# Design review of an antibody Fv against a Methylobacterium DUF6894 domain-containing protein

Target sequence: MPRYHFHIIDGRTLLDPEGVELPDAAGARDEALRLVGEILRDPVQSVAFGSRWRLEATDSAGNLLLGLDLSLPVAAPAGG

Starting Fv, numbered sequentially along each chain: VH: EVQLQQSGAELVRPGALVKLSCKASGFTSSNARIHWVKQRPEQGLELIGWINEYYGDTIYDPKFQDKASITADTSSNTAYLQLSSLTSEDTAVYYCARKNLFRGSYWGQGTTLTVSS VL: DIKMTQSPSSMSASLGESVTITCKASRDIRDVLSWYQQKPWKSPKTLIYYADRLQDGVPSRFSGSGSGQDYSLTISSLESDDTATYYCLQGYSHPYTFGSGTKLELK

Predicted structure:
């Protein structure tokens, strides 16, 4: 199985050197979406990455397969 | 909070086989790796390898590839380290550590293995 | 294999002082470096990951810095409980390798 890597860019690169074996690029896209969902539901990770960050899925050669840009403005919802 | 509980101390003879366990609790993410680390008496730390808990893939450092077998049981959140053909050089404390991709790591309390004839 | 050269091998310091421990990698490790604290007869405790990110529950008087091949752990406002051996680990390239450790003793 090919190996894919999922890096976070939040002002600098948080590299994923270990990666994970997945069947193909469609599988890597699915994993990227699952990881973003886990991060967004995790209050510790989502605060740590701040209001703007990006997830990049690459193959083992470093070719970009998918980029996901997250923009979560800091403006609070209207109180009530 | 994340907690890792390792199995108890083992005293075994040379040539035997042993299986150590590491049970994780208190985590909210499924995308984690369980690393196994060896520390001989008054020595530094050596990484043995890891298992991806979610996908089941494993990677071993070359010097342990014929010594160690790492497995996991996701239904019980337990990872295992099996060591074969034991010699006195395998006498050490063995630690498990759980690392999420974008977080730090948490360590178990260690399991002392003594190989004595 | 990436060699991690950790220095000093041992040091003594007084309460309230600051100390810096360094690790130099034989190749660029792209900030994939962690710092651990190990007290006698205890398991390691993670202090820092990704070179400068503080592990949850670790006091902010511990800090990491560096990039490329050169990394540092700084411990400010030293307390007697900081007596321990400190290790770095590169997780960039297999086999992952630890530094040889720095023994810190408080006077």
């Amino acid at each position: 199985m090919p190996r894919y890597h999922f890096h976070i860019i939040d002002g600098r690169t948080l590299l994923d050197p270990e990666g994970v074996e997945l069947p193909d690029a469609a599988g890597a896209r699915d994993e990227a979406l699952r990881l973003v969902g886990e991060i967004l539901r995790d209050p510790v990770q989502s605060v740590a990455f701040g209001s703007r960050w990006r997830l990049e899925a690459t193959d083992s050669a470093g070719n970009l397969l998918l980029g996901l840009d997250l923009s979560l403005p800091v403006a609070a919802p209207a109180g009530g | 909070e994340v907690q890792l509980q390792q199995s108890g101390a083992e005293l075994v003879r040379p040539g035997a086989l042993v299986k150590l366990s590491c049970k994780a609790s208190g985590f909210t993410s499924s995308n984690a790796r369980i690393h196994w680390v060896k520390q001989r008496p008054e020595q530094g730390l050596e990484l043995i390898g890891w298992i991806n808990e979610y996908y089941g893939d494993t990677i071993y450092d070359p010097k342990f590839q014929d010594k160690a077998s790492i497995t996991a049981d996701t239904s019980s959140n337990t990872a295992y380290l099996q060591l074969s053909s034991l010699t006195s050089e395998d006498t050490a404390v063995y630690y498990c550590a759980r690392k999420n991709l974008f977080r730090g790591s948490y360590w178990g309390q260690g399991t002392t293995l003594t190989v004595s004839s | 294999d990436i060699k991690m050269t950790q220095s000093p091998s041992s040091m003594s310091a007084s309460l309230g002082e600051s100390v810096t421990i360094t690790c130099k990698a034989s190749r660029d490790i792209r900030d994939v470096l962690s710092w651990y604290q190990q007290k006698p007869w205890k398991s390691p405790k993670t202090l820092i990951y990704y070179a400068d990110r503080l592990q949850d529950g670790v006091p902010s008087r511990f800090s990491g810095s560096g990039s490329g091949q050169d990394y540092s752990l700084t411990i400010s406002s030293l307390e007697s409980d900081d007596t321990a051996t400190y290790y770095c680990l590169q997780g960039y390239s297999h086999p992952y390798t630890f530094g040889s450790g720095t023994k810190l003793e408080l006077k």

All structures and binding changes here are computed predictions, not experimental observations.

1. The first variant is heavy Arg33Ile + light Arg30Gly. Heavy Arg33, in CDR-H1, forms a salt bridge with target Glu18 and a hydrogen bond to the target Gly19 backbone, while light Arg30 rests on target Leu15. There is reason to expect much weaker binding, and the starting design remains the current lead. No reliable bound structure emerges. Losing the charge beside Glu18 is a plausible cause, though glycine also removes a side chain contact.

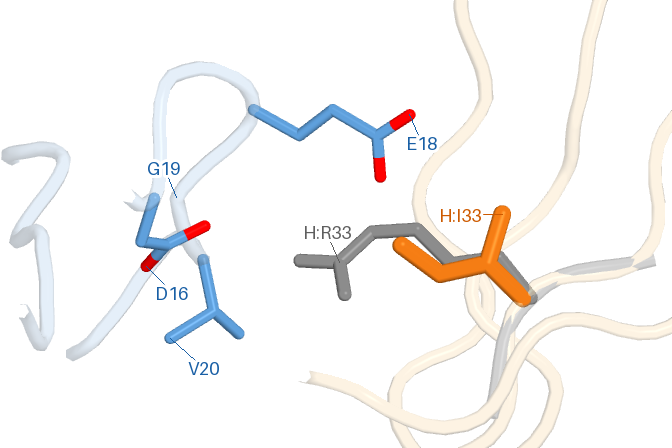
Heavy Arg33Ile, laid onto the earlier pose near target Glu18 and Gly19, with the old side chain gray, the new one orange and target residues blue. The close-ups each come from a single predicted structure, whose polar contacts are dashed; the text follows the consensus of the predictions, so the two can differ.

2. Heavy Asn31His changes a CDR-H1 residue that touches helical target Leu35. The prediction is favorable, and this variant becomes the current lead. Histidine keeps Leu35, reaches target Phe6 and Val20, and hydrogen-bonds to target Glu31. A polar ring probably suits this mix of nonpolar and acidic neighbors, even though heavy Ser30 loses its bond to target Arg34.

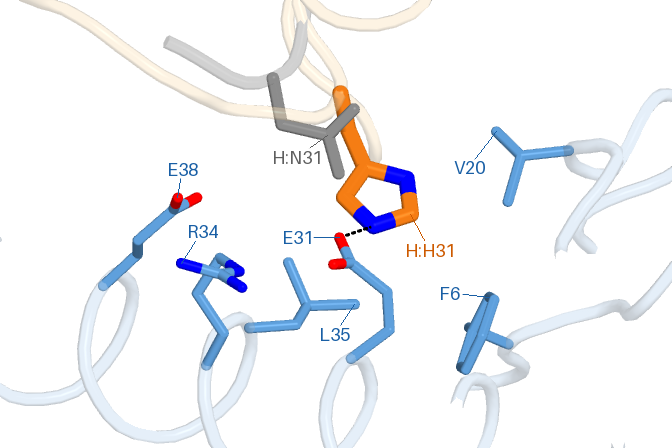
Heavy Asn31His among target Phe6, Val20, Glu31 and Leu35.

3. Heavy Phe102His + Arg103Thr alters CDR-H3, where Phe102 lies against target His7, Ile8, Leu14 and Phe49, and Arg103 pairs with target Asp42 and touches target Gln45. Predicted affinity stands far below that of the current lead. His102 keeps the same neighbors and adds hydrogen bonds to the target backbone, while Thr103 retains only Gln45. Burying a polar ring or losing the salt bridge could be responsible.

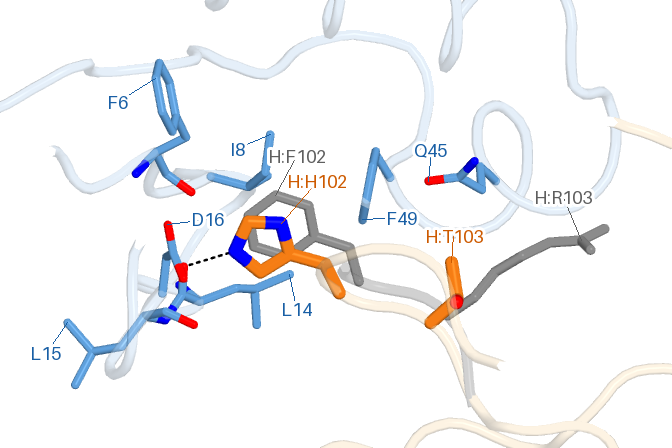
Heavy Phe102His + Arg103Thr with target Ile8, Leu14, Gln45 and Phe49.

4. In heavy Tyr55Asn + light Asp31Arg, the outgoing CDR-H2 tyrosine covers target Val20 and Leu22 and hydrogen-bonds to target Glu31. The CDR-L1 aspartate pairs with target Arg12. The computed call is that binding is sharply down, and the complex cannot be placed reliably. An arginine facing Arg12 would turn attraction into repulsion, although the lost ring may also contribute.

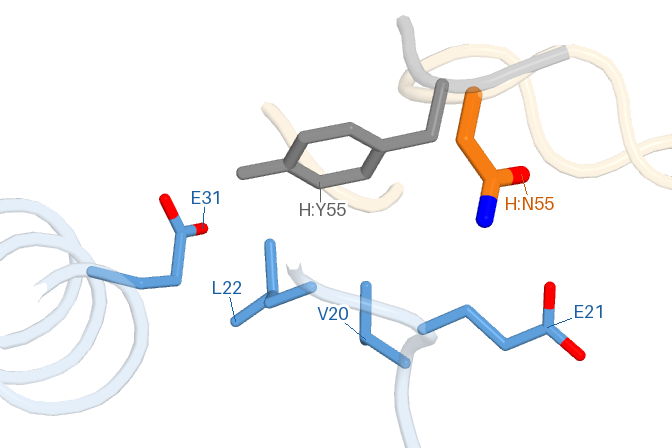
Heavy Tyr55Asn near target Val20, Leu22 and Glu31.

5. Heavy Ser30Gln + light Arg53Lys replaces a serine that hydrogen-bonds to target Glu31 and Glu38, and a CDR-L2 arginine that pairs with target Asp10 close to target Arg12 and Leu14. Under these changes, the interface is predicted to become much weaker. The binding position is uncertain, so contacts offer no explanation. Glutamine may be too long, or lysine may not reproduce arginine's geometry.

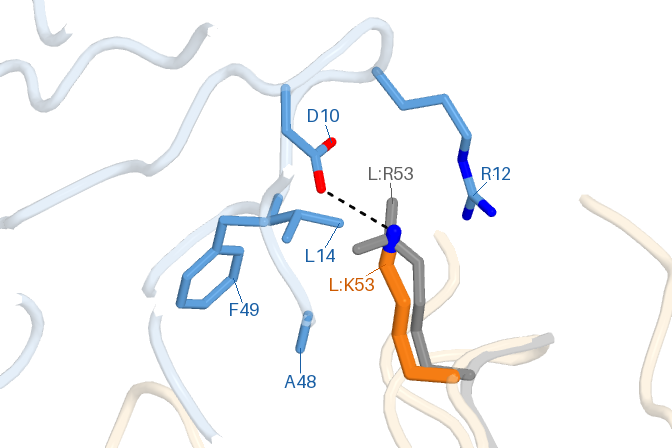
Light Arg53Lys beside target Asp10, Arg12 and Leu14.

6. Heavy Arg103Thr now comes alone, at the residue that pairs with target Asp42 and touches target Gln45. There is reason to expect binding that is neither stronger nor weaker, and the change is not kept. Threonine holds Gln45 without the salt bridge. That bridge therefore looks dispensable, which points to heavy His102 as the main liability in variant 3.

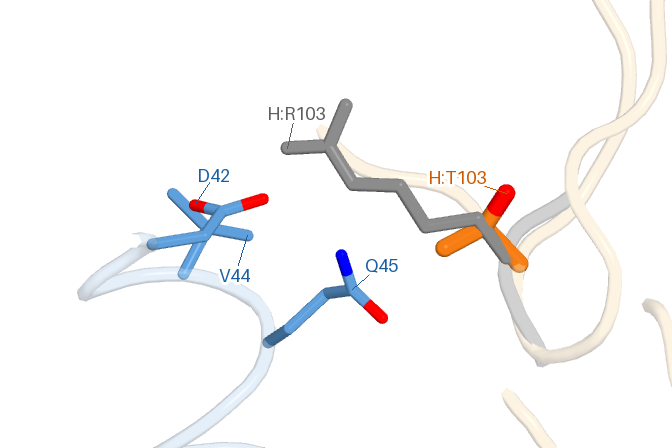
Heavy Arg103Thr with target Asp42, Val44 and Gln45.

7. Heavy Leu101Tyr changes a CDR-H3 residue that touches target Asp16 and bonds through its backbone to target Gln45. The predicted effect is neutral, so the current lead stays. Tyrosine adds contacts with target Phe6 and Leu35 and a hydrogen bond to target Glu31. However, heavy His31 loses Phe6 and Leu35, and heavy Ser30 loses Glu31, so the ring seems merely to take over its neighbors' work.

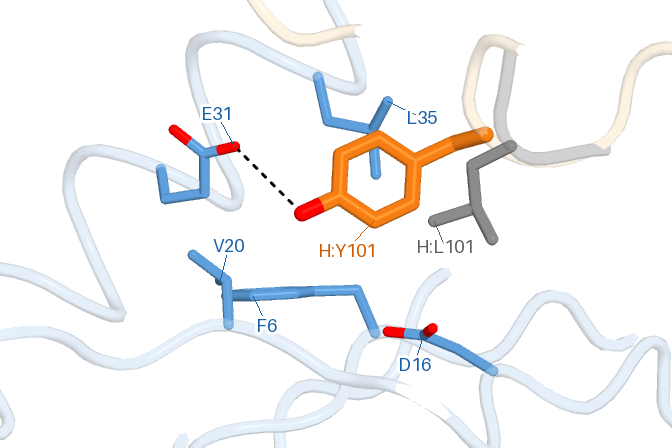
Heavy Leu101Tyr near target Phe6, Asp16, Glu31 and Leu35.

8. Light Asp56Gly + Tyr96Ile replaces an aspartate touching target Val44 and a CDR-L3 tyrosine that lies against target Glu18 and hydrogen-bonds to it. Predicted affinity stands below that of the current lead. Glycine makes no lasting contact, and isoleucine only grazes Glu18. The missing hydroxyl is a likely cost, though neither change is tested separately.

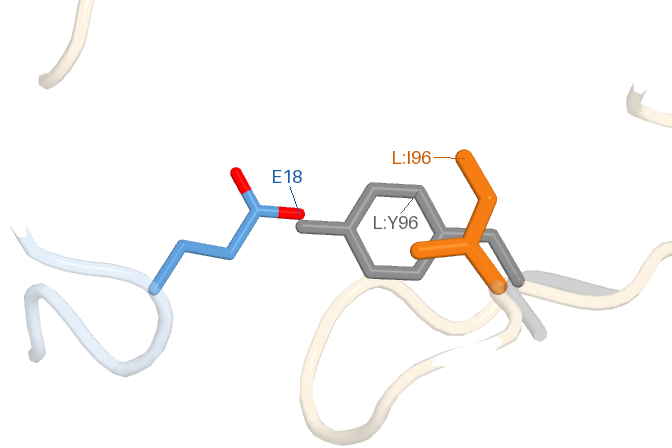
Light Tyr96Ile beside target Glu18.

9. Heavy Leu101Tyr + Phe102Met combines changes at the leucine beside target Asp16 and the phenylalanine among target His7, Ile8, Leu14 and Phe49. The computed call is that binding is up, and both changes enter the current lead. Methionine keeps the phenylalanine's partners. Tyr101 now hydrogen-bonds to the target Phe6 backbone and settles among target Phe6, Ile8, Leu35 and Ile39, without displacing heavy His31. Since tyrosine alone is neutral, flexible methionine may be letting it seat differently, though Met102 is never tested alone.

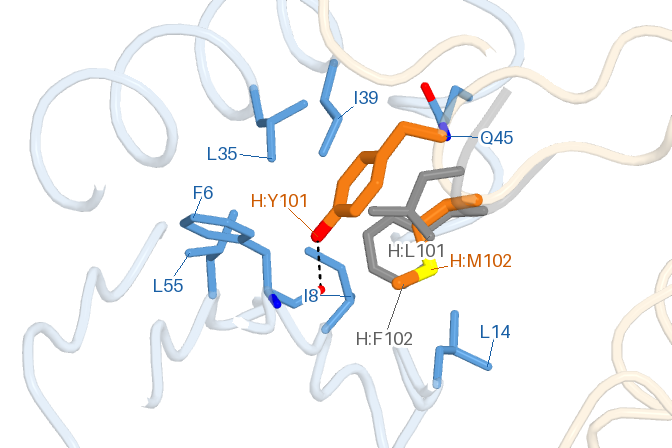
Heavy Leu101Tyr + Phe102Met among target Phe6, Ile8, Leu14, Leu35 and Ile39.

10. Heavy Phe27His + Asn52Arg changes residues that only brush target Glu38 and Val20, respectively. Under this pair, the interface is predicted to become stronger, and both changes join the current lead. His27 has no persistent target contact. Arg52, in CDR-H2, lies along Val20 and takes over the hydrogen bond to the target Gly19 backbone from heavy Arg33. Its reach makes it the likelier contributor, despite the nearby positive charge of target Arg3.

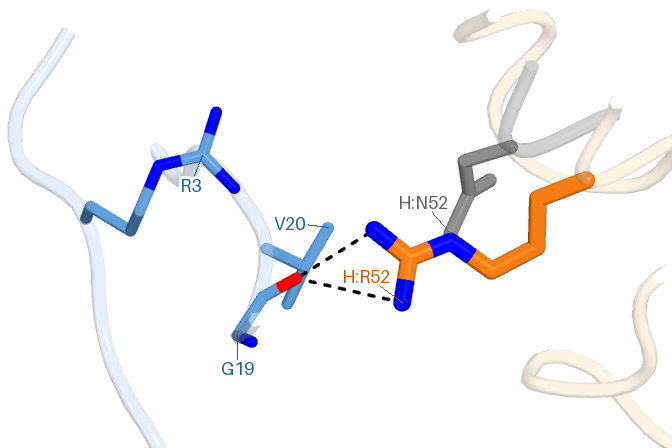
Heavy Asn52Arg with target Arg3, Gly19 and Val20.

11. Heavy Tyr55Trp + Tyr101Leu replaces two tyrosines. Tyr55 covers target Val20 and Leu22 and bonds to target Glu31 and Arg34, while Tyr101 fills the hydrophobic patch around target Phe6. There is reason to expect weaker binding, and neither change is kept. Tryptophan preserves the nonpolar contacts without the hydrogen bonds, and leucine makes only glancing contact with target Leu35 and Gln45. Either loss could matter.

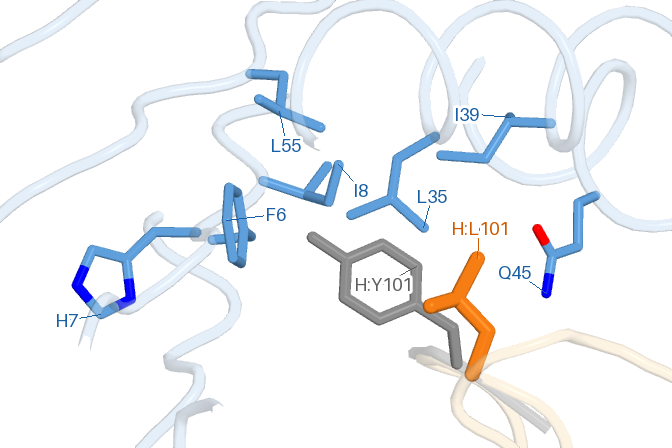
Heavy Tyr101Leu near target Phe6, Ile8, Leu35 and Gln45.

12. Heavy Tyr101Ile alone replaces the ring that sits among target Phe6, Ile8, Leu35 and Ile39 and bonds to the Phe6 backbone. The prediction is unfavorable, and tyrosine stays. Isoleucine scarcely reaches Leu35, and heavy His31 and Met102 also lose contacts. With methionine next door, this position appears to need tyrosine's length and perhaps its hydroxyl.

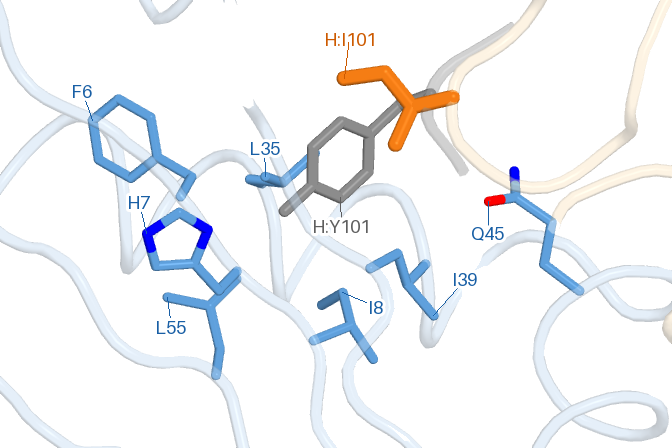
Heavy Tyr101Ile near target Phe6, Ile8, Leu35 and Ile39.

13. Heavy Arg52Gln + Tyr101Leu replaces the arginine at target Gly19 and Val20 along with the tyrosine at target Phe6. Predicted affinity stands far below that of the current lead. Glutamine hardly meets Val20, and leucine retains only target Ile8 and Leu35. Heavy Arg33 recovers its Gly19 bond, apparently without compensating. The drop exceeds that of variant 11, which also carries Leu101, suggesting that Arg52 matters too.

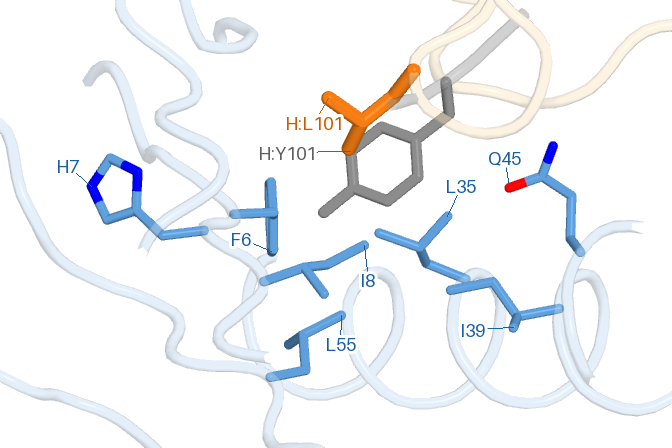
Heavy Tyr101Leu with target Phe6, Ile8, Leu35 and Ile39.

14. In heavy Tyr54Trp + light Tyr50Ile, the heavy tyrosine leans on target Arg34. The light one covers target Leu14 and Leu15 and bonds to the Leu15 backbone. The computed call is that binding is flat, so the current lead stays. Tryptophan keeps Arg34, while isoleucine keeps Leu14 but loses Leu15. Heavy Met102 picks up Leu15, which may offset the loss.

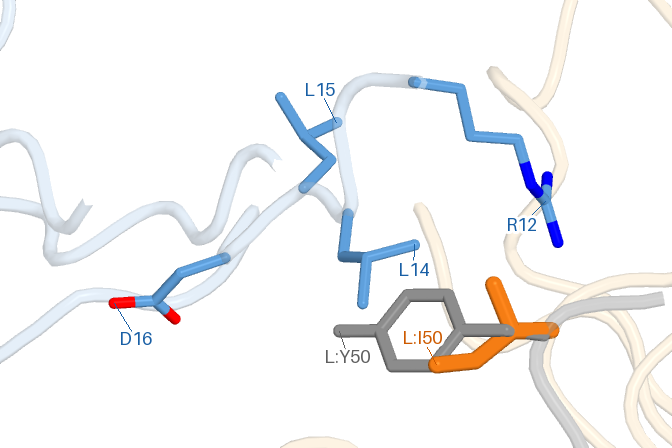
Light Tyr50Ile beside target Arg12, Leu14 and Leu15.

15. Heavy Ser29Arg + Arg33Lys changes a serine that skims target Glu38 and an arginine that now simply rests against target Glu18. Under this pair, the interface is predicted to become neither stronger nor weaker, and neither change is kept. Arg29 forms a salt bridge with target Asp42, and Lys33 forms one with Glu18. The cost of pulling these charges out of water may cancel their attraction.

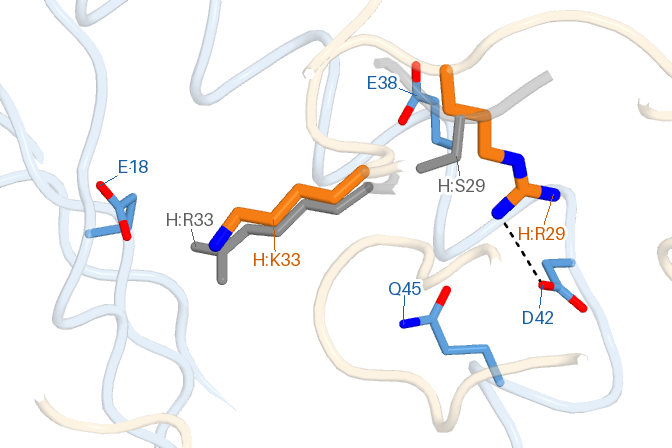
Heavy Ser29Arg + Arg33Lys with target Glu18, Glu38 and Asp42.

16. Heavy Tyr55Asn + light Asp52Trp replaces the tyrosine at target Val20, Leu22, Glu31 and Arg34, and a CDR-L2 aspartate paired with target Arg12. There is reason to expect about the same binding, and the current lead stays. Asparagine holds no steady contact, while tryptophan lies against Arg12 and heavy His31 regains Val20. These gains may compensate. Tolerance of Asn55 here casts suspicion on light Asp31Arg in variant 4, although the backgrounds differ.

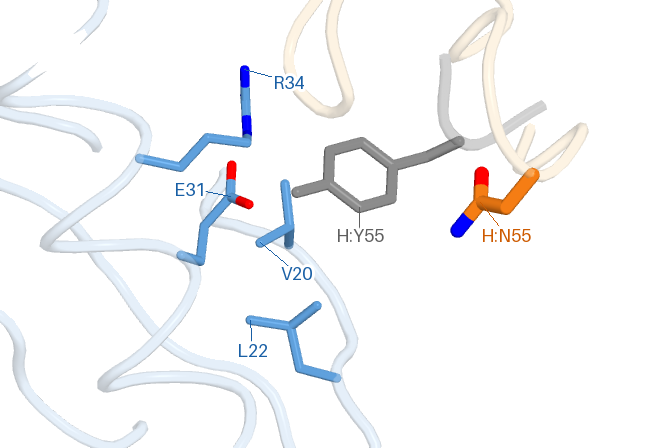
Heavy Tyr55Asn near target Val20, Leu22, Glu31 and Arg34.

The best design is variant 10, carrying heavy Phe27His + Asn31His + Asn52Arg + Leu101Tyr + Phe102Met. It is predicted to bind far better than the starting design, with a confidently modelled interface.

Final Fv: VH: EVQLQQSGAELVRPGALVKLSCKASGHTSSHARIHWVKQRPEQGLELIGWIREYYGDTIYDPKFQDKASITADTSSNTAYLQLSSLTSEDTAVYYCARKNYMRGSYWGQGTTLTVSS VL: DIKMTQSPSSMSASLGESVTITCKASRDIRDVLSWYQQKPWKSPKTLIYYADRLQDGVPSRFSGSGSGQDYSLTISSLESDDTATYYCLQGYSHPYTFGSGTKLELK

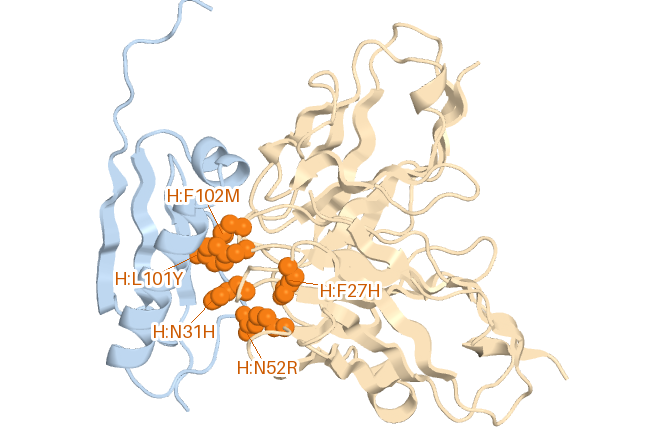
The final complex, with the target pale blue, the binder pale orange and side chains that differ from the start as orange spheres.

The predictions favor filling the hydrophobic surface formed by target Phe6, Ile8, Leu14, Leu35, Ile39 and Phe49. This calls for tyrosine at heavy 101 together with flexible, nonpolar methionine at heavy 102, supported by a polar ring at heavy 31 that reaches target Glu31. Once that pair is in place, leucine or isoleucine at 101 is best avoided. Histidine at 102 also looks costly.

Along the target loop from Glu18 to Val20, the predictions favor a long arginine at heavy 52, a positive side chain at heavy 33 and the tyrosine hydroxyl at light 96. Light Asp31 is worth keeping opposite target Arg12, where a positive replacement looks risky, as are heavy Ser30 and light Arg53. All of these preferences rest on paired changes and are less certain. Heavy 54, 55 and 103 and light 50 and 52 appear more tolerant, and salt bridges to target Asp42 show no predicted benefit.